Researcher: The target is a lysozyme inhibitor LprI N-terminal domain-containing protein from Cognatiyoonia koreensis: MCSMRILLFVFLTAANPCFADLSSPEAQLRTFANCAGRLTAQLEFEWLMLDGNSAATQEQRQQIVDILNSMIPDGRGREVLAWRTDARAAQRGLLERAQFASDNTDAAWAKKAAARYLASCTAFLLS

The starting nanobody, numbered sequentially like the target, is: EVQLVESGGGVVQPGGSLRLSCVASRISISRSEMAWYRQTPGNQRDWLATIYSNGRALYADSVKGRFTVSRDNAKNTVYLQMNSLRPEDTALYYCRDDLRDYWGQGTLVTVSS

A model of the two together, with the target as the first chain:
């Protein structure tokens, strides 16, 4: 599970590193389900905003979904669907706040959070 | 405009079979995860099956072994073969494109003697 920290408390400028959890098969399943949901929301948002990056995002999403599909055990389809759905909604919310919130501090925080979650997901595809 | 249109519903006796179709228009489903849901009055839509773009299918326990989902990308169509139907399978059946979050209008299946 990727975690976020308050940036300004103990460390002067530290951004909270967001590394996906691959420590166990259960953690791997949750991580890839989360990433499938978040990349789906990202792709939807890019289509809505006519963003030229959508082709790259679509390929990244497909690769993550293919990995997820290969690891889902029989009988866990409903649970994985719920995880994907929750992550999709959470990422959609961050992207909407980043784009449309009237509070600039909130919008900047949401933009940073959305980007961190996506970076942790796409890192699996660079190695 | 994008549409998913389900068909093939009807009245069938217990133990019978039906094959539902879902045809997409104005989009290609070849890269989509496609799903079937059903709904009874007063309840949320209940997930039944998902078929991935590569053809792997996952099923809810309540239908595993009786229902088979398949896809024909050349016809832009997803199917649900329903065998050994029971009265509790009576519901409105929906097709969904999970990638784009599009839903069909549903096709009614009634299992009754």
């Amino acid at each position: 599970m990727c975690s976020m920290r308050i940036l300004l408390f103990v460390f002067l400028t530290a951004a909270n590193p967001c590394f996906a959890d691959l420590s166990s098969p259960e953690a791997q399943l949750r991580t890839f389900a989360n990433c499938a949901g978040r990349l789906t929301a990202q792709l939807e948002f890019e289509w809505l905003m006519l963003d030229g990056n959508s082709a790259a995002t679509q390929e990244q999403r497909q690769q993550i979904v293919d990995i997820l599909n290969s690891m889902i055990p029989d009988g866990r389809g409903r649970e994985v669907l719920a995880w994907r759905t929750d992550a999709r909604a959470a990422q959609r919310g961050l992207l909407e706040r980043a784009q449309f919130a009237s509070d600039n501090t909130d919008a900047a925080w949401a933009k940073k959070a959305a980007a961190r979650y996506l970076a942790s997901c796409t890192a699996f595809l660079l190695s | 405009e994008v549409q998913l249109v389900e068909s093939g519903g009807g009245v069938v006796q217990p133990g019978g079979s039906l094959r539902l179709s879902c045809v997409a228009s104005r989009i290609s489903i070849s890269r989509s995860e496609m799903a079937w849901y059903r709904q009874t009055p007063g309840n949320q839509r209940d997930w039944l099956a998902t078929i991935y773009s590569n053809g792997r299918a996952l099923y809810a326990d309540s239908v595993k072994g009786r229902f088979t989902v398949s896809r024909d990308n050349a016809k832009n169509t997803v199917y649900l073969q329903m065998n050994s139907l029971r009265p509790e399978d009576t519901a409105l059946y929906y097709c969904r494109d999970d990638l784009r979050d599009y839903w069909g209008q549903g096709t009614l299946v009634t299992v009754s003697s």

Modeller: All structures and binding outcomes here are computed predictions, not measurements.

Researcher: What does the first step, p.Ser53Ile + p.Asp98Thr + p.Leu99Ile, do to the binder?

Modeller: It is expected to reduce affinity sharply. Originally, Ser53 in the binder's CDR2 hydrogen-bonds to target Gln62. In CDR3, Asp98 and Leu99 make backbone hydrogen bonds to target Arg88, and Leu99 rests against target Trp47 and Arg61. The variant has no reliable placement, and no single mutation can be blamed.

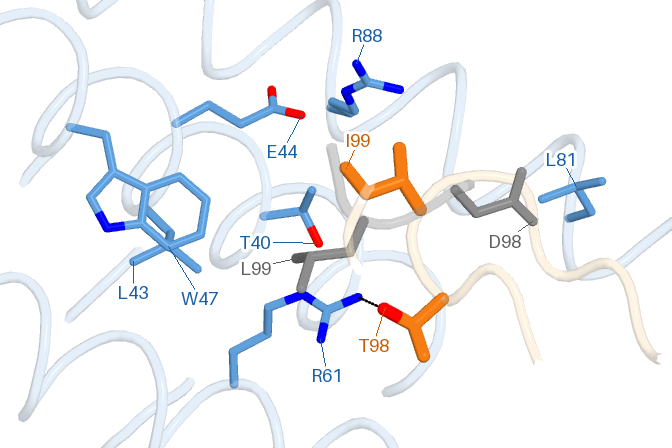
Binder p.Leu99Ile + p.Asp98Thr, old side chains gray and new ones orange, with target residues including Trp47, Arg61 and Arg88 in blue. The close-ups each come from a single predicted structure, whose polar contacts are dashed; the text follows the consensus of the predictions, so the two can differ.

Researcher: Back on the starting design, what about p.Ser53Arg + p.Arg100Pro?

Modeller: This pair is predicted to boost binding and becomes the incumbent. Binder Arg53 lies against target Gln62 and forms a salt bridge with target Asp66. In CDR3, Pro100 gives up arginine's contact with target Trp47, while Asp98 gains bridges to target Arg61 and Arg84. Binder Arg31 and Glu33 lose their respective bridges to target Glu59 and Arg61. Either mutation could supply the benefit.

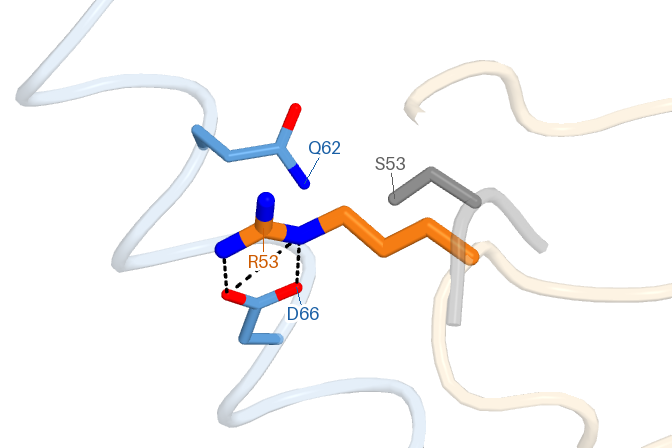
Binder p.Ser53Arg beside target Gln62 and Asp66.

Researcher: How does p.Arg56Ser fare on that incumbent?

Modeller: It is expected to be a much weaker binder. Arg56 in CDR2 bridges to target Asp74 and hydrogen-bonds to the target backbone at Asn69 and Ile72. Short, neutral serine probably cannot replace those links, and the variant's docking becomes uncertain.

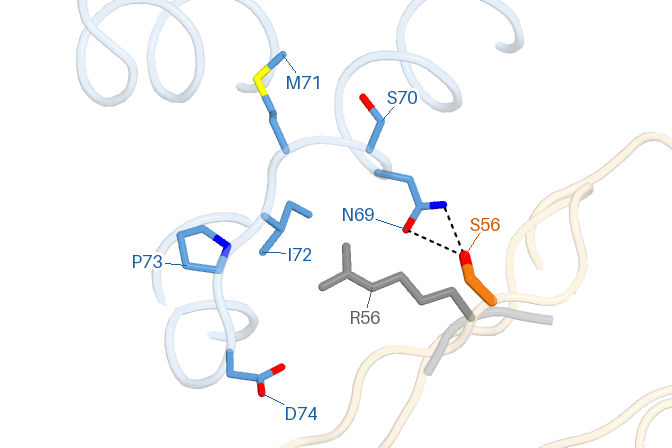
Binder p.Arg56Ser with target Asn69 through Asp74.

Researcher: And p.Ser30Lys + p.Arg53Gly + p.Pro100Arg?

Modeller: Together they are predicted to diminish binding greatly. Binder Ser30, in CDR1, and Pro100 have no persistent target contacts, whereas glycine removes the side chain reaching target Gln62 and Asp66. It may also loosen CDR2, but without a trustworthy complex the cause stays open.

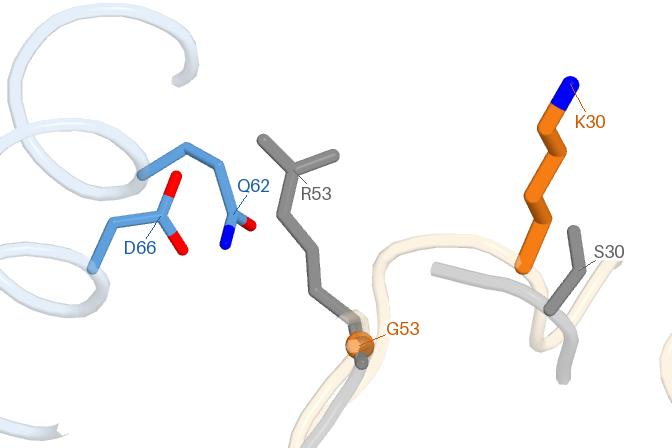
Binder p.Arg53Gly + p.Ser30Lys with target Gln62 and Asp66.

Researcher: What comes of p.Tyr52Leu + p.Arg53Asn + p.Leu99Gly?

Modeller: This step is expected to reduce affinity substantially. In CDR2, Leu52 keeps tyrosine's contact with target Asn69, and Asn53 trades the salt bridge for hydrogen bonds to target Asp66 and Asn69. Binder Leu99 nestles among target Leu43, Glu44, Trp47 and Arg61, whereas glycine only grazes target Glu44 and Arg88. The nanobody shifts, and its framework residues Asp46 and Trp47 lose their polar links to target Arg78.

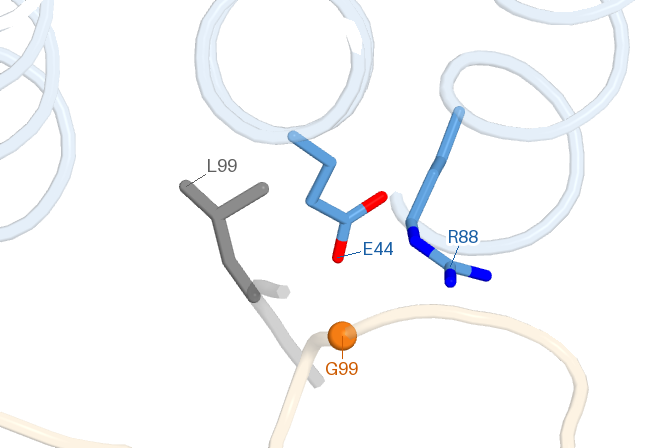
Binder p.Leu99Gly near target Glu44 and Arg88, with the old binder overlaid on the new pose.

Researcher: What about p.Arg31Asn + p.Tyr52Phe + p.Arg53Ser?

Modeller: Predicted binding is about the same, so the incumbent stays. Binder position 31 still brushes target Gln62, and Phe52 meets target Asn69 without tyrosine's hydroxyl. Binder Ser53 loses arginine's contacts, while Leu99 gains one with target Thr40. The bridge to target Asp66 thus seems dispensable in this combination.

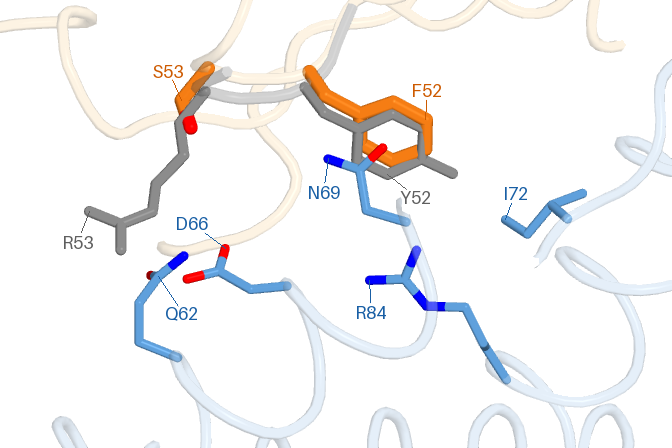
Binder p.Tyr52Phe + p.Arg53Ser with target Gln62, Asp66 and Asn69.

Researcher: What does p.Arg56Tyr do?

Modeller: It is predicted to diminish binding severely, leaving no dependable pose. Tyrosine is large but lacks the charge that pairs with target Asp74 and the multiple donors that engage the target backbone. Since serine fares similarly, arginine's chemistry probably matters beyond its bulk.

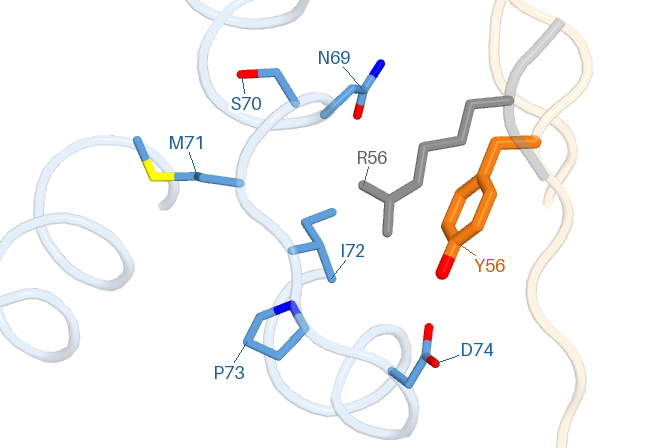
Binder p.Arg56Tyr alongside target Asn69 through Asp74.

Researcher: And p.Asn54Asp + p.Arg56Glu?

Modeller: The variant is expected to be a far weaker binder, and its placement is unresolved. Binder Asn54 only skims target Asn69, but replacing Arg56 again removes its bridge and hydrogen-bond donors. The new CDR2 carboxylates may also repel target Asp74.

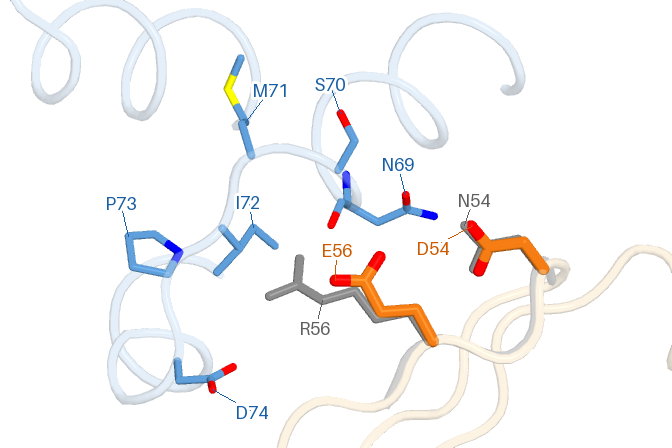
Binder p.Arg56Glu + p.Asn54Asp, overlaid on the earlier design's pose, with target Asn69 through Asp74.

Researcher: How about p.Glu33Gln + p.Leu58Val?

Modeller: These are expected to reduce affinity considerably. Glu33 in CDR1 pairs with target Arg84, and Leu58 in CDR2 leans on target Ile72. Glutamine removes the charge and valine shortens the hydrophobic reach. Either could matter, and no convincing complex emerges.

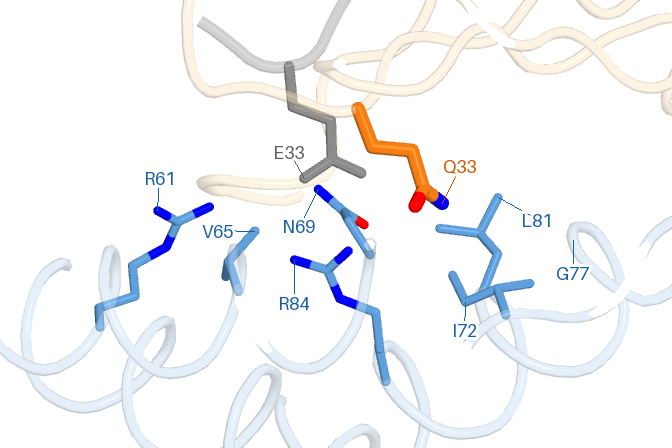
Binder p.Glu33Gln with target residues including Arg61, Val65 and Arg84.

Researcher: What happens with p.Arg53Tyr + p.Leu58Trp + p.Asp98Ser?

Modeller: The combination is predicted to diminish binding steeply, with no reliable docking. It removes binder Asp98's charge, which pairs with target Arg61, Arg84 and Arg88, and binder Arg53's, which pairs with target Asp66. Tryptophan may also crowd target Ile72. These effects cannot be separated.

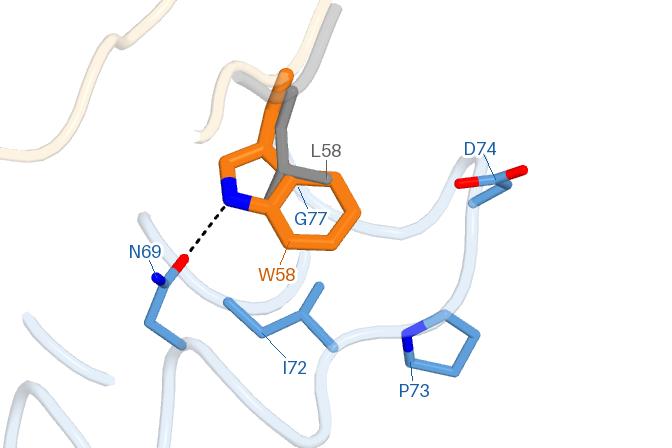
Binder p.Leu58Trp near target Ile72, Pro73 and Gly77.

Researcher: What about p.Arg96Lys + p.Leu99Ala?

Modeller: Expected affinity is essentially unchanged, and the incumbent remains. In CDR3, Lys96 keeps a positive charge near target Arg88, so any repulsion presumably persists. Binder Ala99 retains only target Arg61 from leucine's partners, suggesting that the wider packing is not essential.

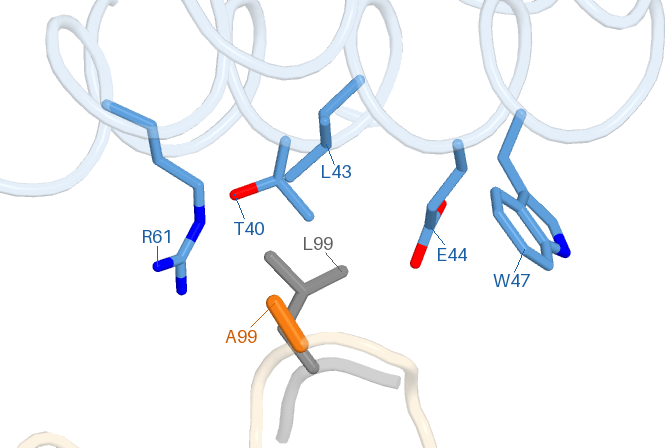
Binder p.Leu99Ala with target Leu43, Glu44, Trp47 and Arg61.

Researcher: And p.Asp98Glu?

Modeller: This mutation is expected to enhance affinity and is carried forward. At this CDR3 position, aspartate bridges to target Arg61, Arg84 and Arg88, while glutamate keeps the bridges to Arg61 and Arg84. Binder Leu99 adds a contact with target Thr40. The longer side chain may place its charge more comfortably, though the contacts alone do not explain the gain.

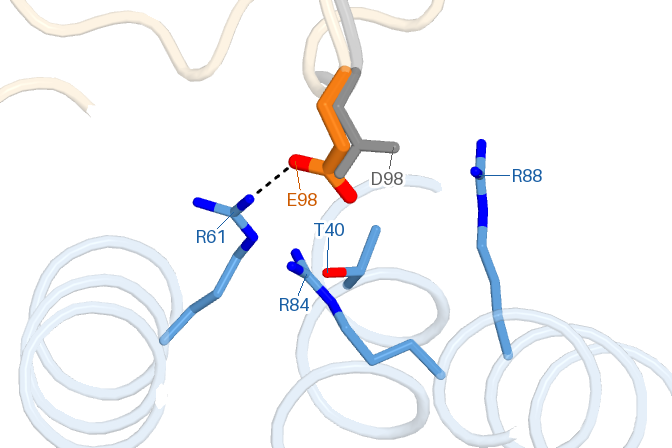
Binder p.Asp98Glu with target Thr40, Arg61, Arg84 and Arg88.

Researcher: From there, what does p.Ser32Asp + p.Tyr52His + p.Leu99Gln do?

Modeller: The result is expected to be a stronger binder and takes over as incumbent. Binder His52 keeps tyrosine's contact with target Asn69, and its ring also touches and hydrogen-bonds to target Asp66. Binder Gln99 sits against target Leu43 and Arg61, where leucine meets target Thr40, Glu44, Trp47 and Arg61. In CDR1, position 32 has no lasting contact before or after, but Glu33 regains its bridge to target Arg61 and its contact with target Val65. The added polar links may help, although no mutation can be credited alone.

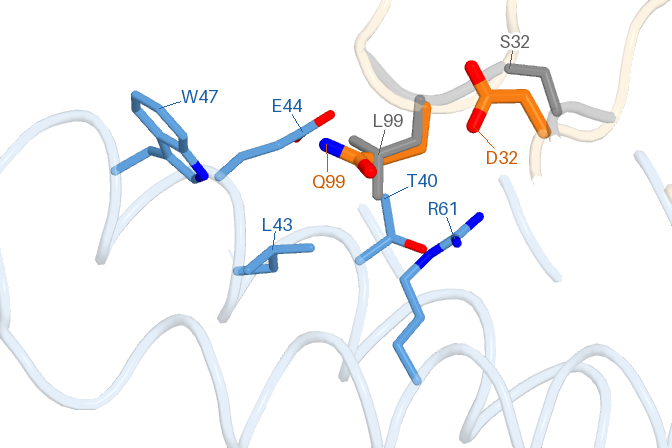
Binder p.Leu99Gln + p.Ser32Asp with target Thr40, Leu43, Glu44, Trp47 and Arg61.

Researcher: How does p.Arg31Gln compare?

Modeller: It is predicted to leave binding much as it is and is not kept. Arg31 in CDR1 only grazes target Gln58 and Gln62, and glutamine grazes just the latter, which fits a peripheral position.

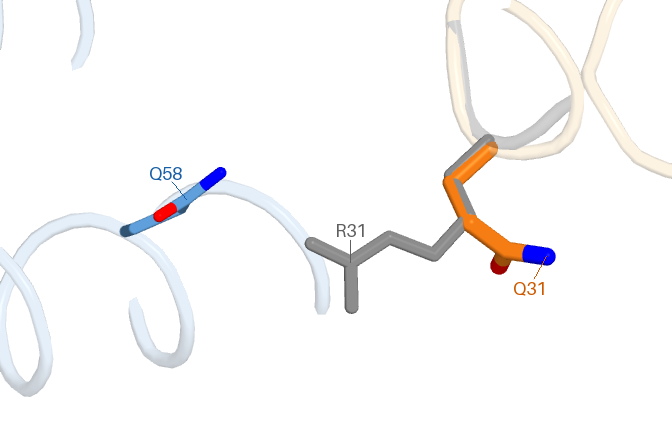
Binder p.Arg31Gln near target Gln58.

Researcher: What about p.Asp101Glu?

Modeller: The variant is expected to be a comparable binder, so the incumbent holds. Either acid at this CDR3 position bridges to target Arg88. Glutamate also approaches the like charge of target Glu44, with no evident net cost.

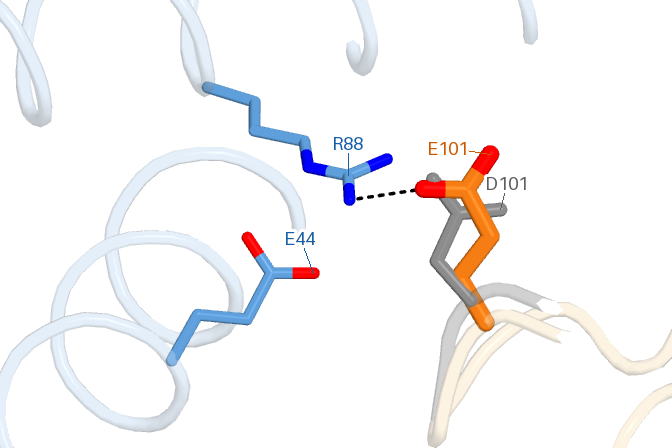
Binder p.Asp101Glu with target Glu44 and Arg88.

Researcher: And p.Leu58Gln?

Modeller: It is predicted to diminish binding greatly. Binder Leu58 presses against target Ile72, whereas glutamine makes only glancing contact with target Ile72, Pro73 and Gly77. A polar amide probably suits this nonpolar patch poorly. A need for a well-fitting hydrophobic side chain also agrees with the steps containing valine and tryptophan here.

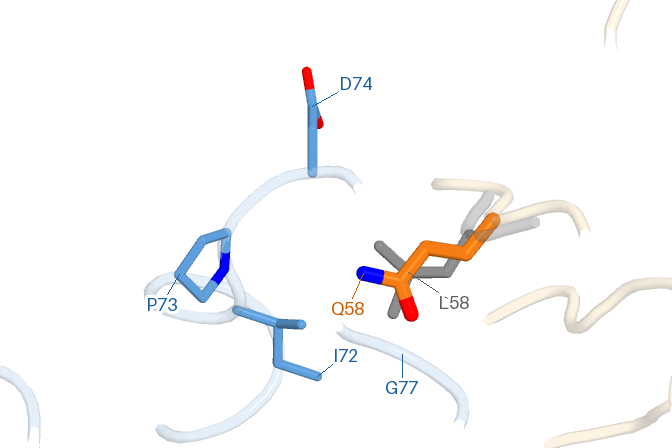
Binder p.Leu58Gln with target Ile72, Pro73, Asp74 and Gly77.

Researcher: Which design is best overall?

Modeller: The incumbent, carrying p.Ser32Asp + p.Tyr52His + p.Ser53Arg + p.Asp98Glu + p.Leu99Gln + p.Arg100Pro, is expected to be a far stronger binder than the start, and its interface is modelled with confidence. Its sequence is: EVQLVESGGGVVQPGGSLRLSCVASRISISRDEMAWYRQTPGNQRDWLATIHRNGRALYADSVKGRFTVSRDNAKNTVYLQMNSLRPEDTALYYCRDEQPDYWGQGTLVTVSS

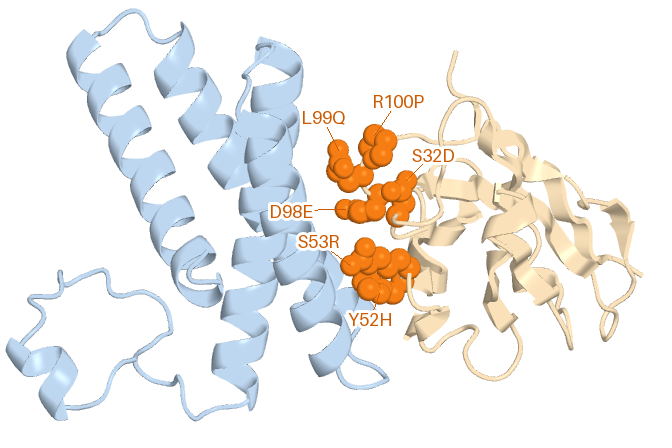
The whole final complex, with the target pale blue, the binder pale orange and side chains that differ from the start as orange spheres.

Researcher: What does this target want from a binder?

Modeller: The predictions most clearly favor two CDR2 residues: arginine at 56, to engage target Asp74 and the nearby backbone, and leucine at 58, to cover target Ile72.

They also favor acids facing the target's helical arginines, with binder Glu33 pairing with target Arg61 and Arg84, and binder Asp101 with target Arg88. Glutamate is preferred to aspartate at binder position 98, although its bridges are not among the final model's clear contacts. Binder His52 and Arg53 suit target Asp66, but neither has an isolated benefit. In the untested framework, binder Asp46 and Trp47 hold target Arg78, and binder Lys64 pairs with target Asp74.

Binder positions 31 and 99 appear more tolerant. The predictions argue against replacing binder Arg56 or making position 58 polar and, less certainly because the mutations come in groups, against neutralizing positions 33 or 98 or placing glycine at 53 or 99.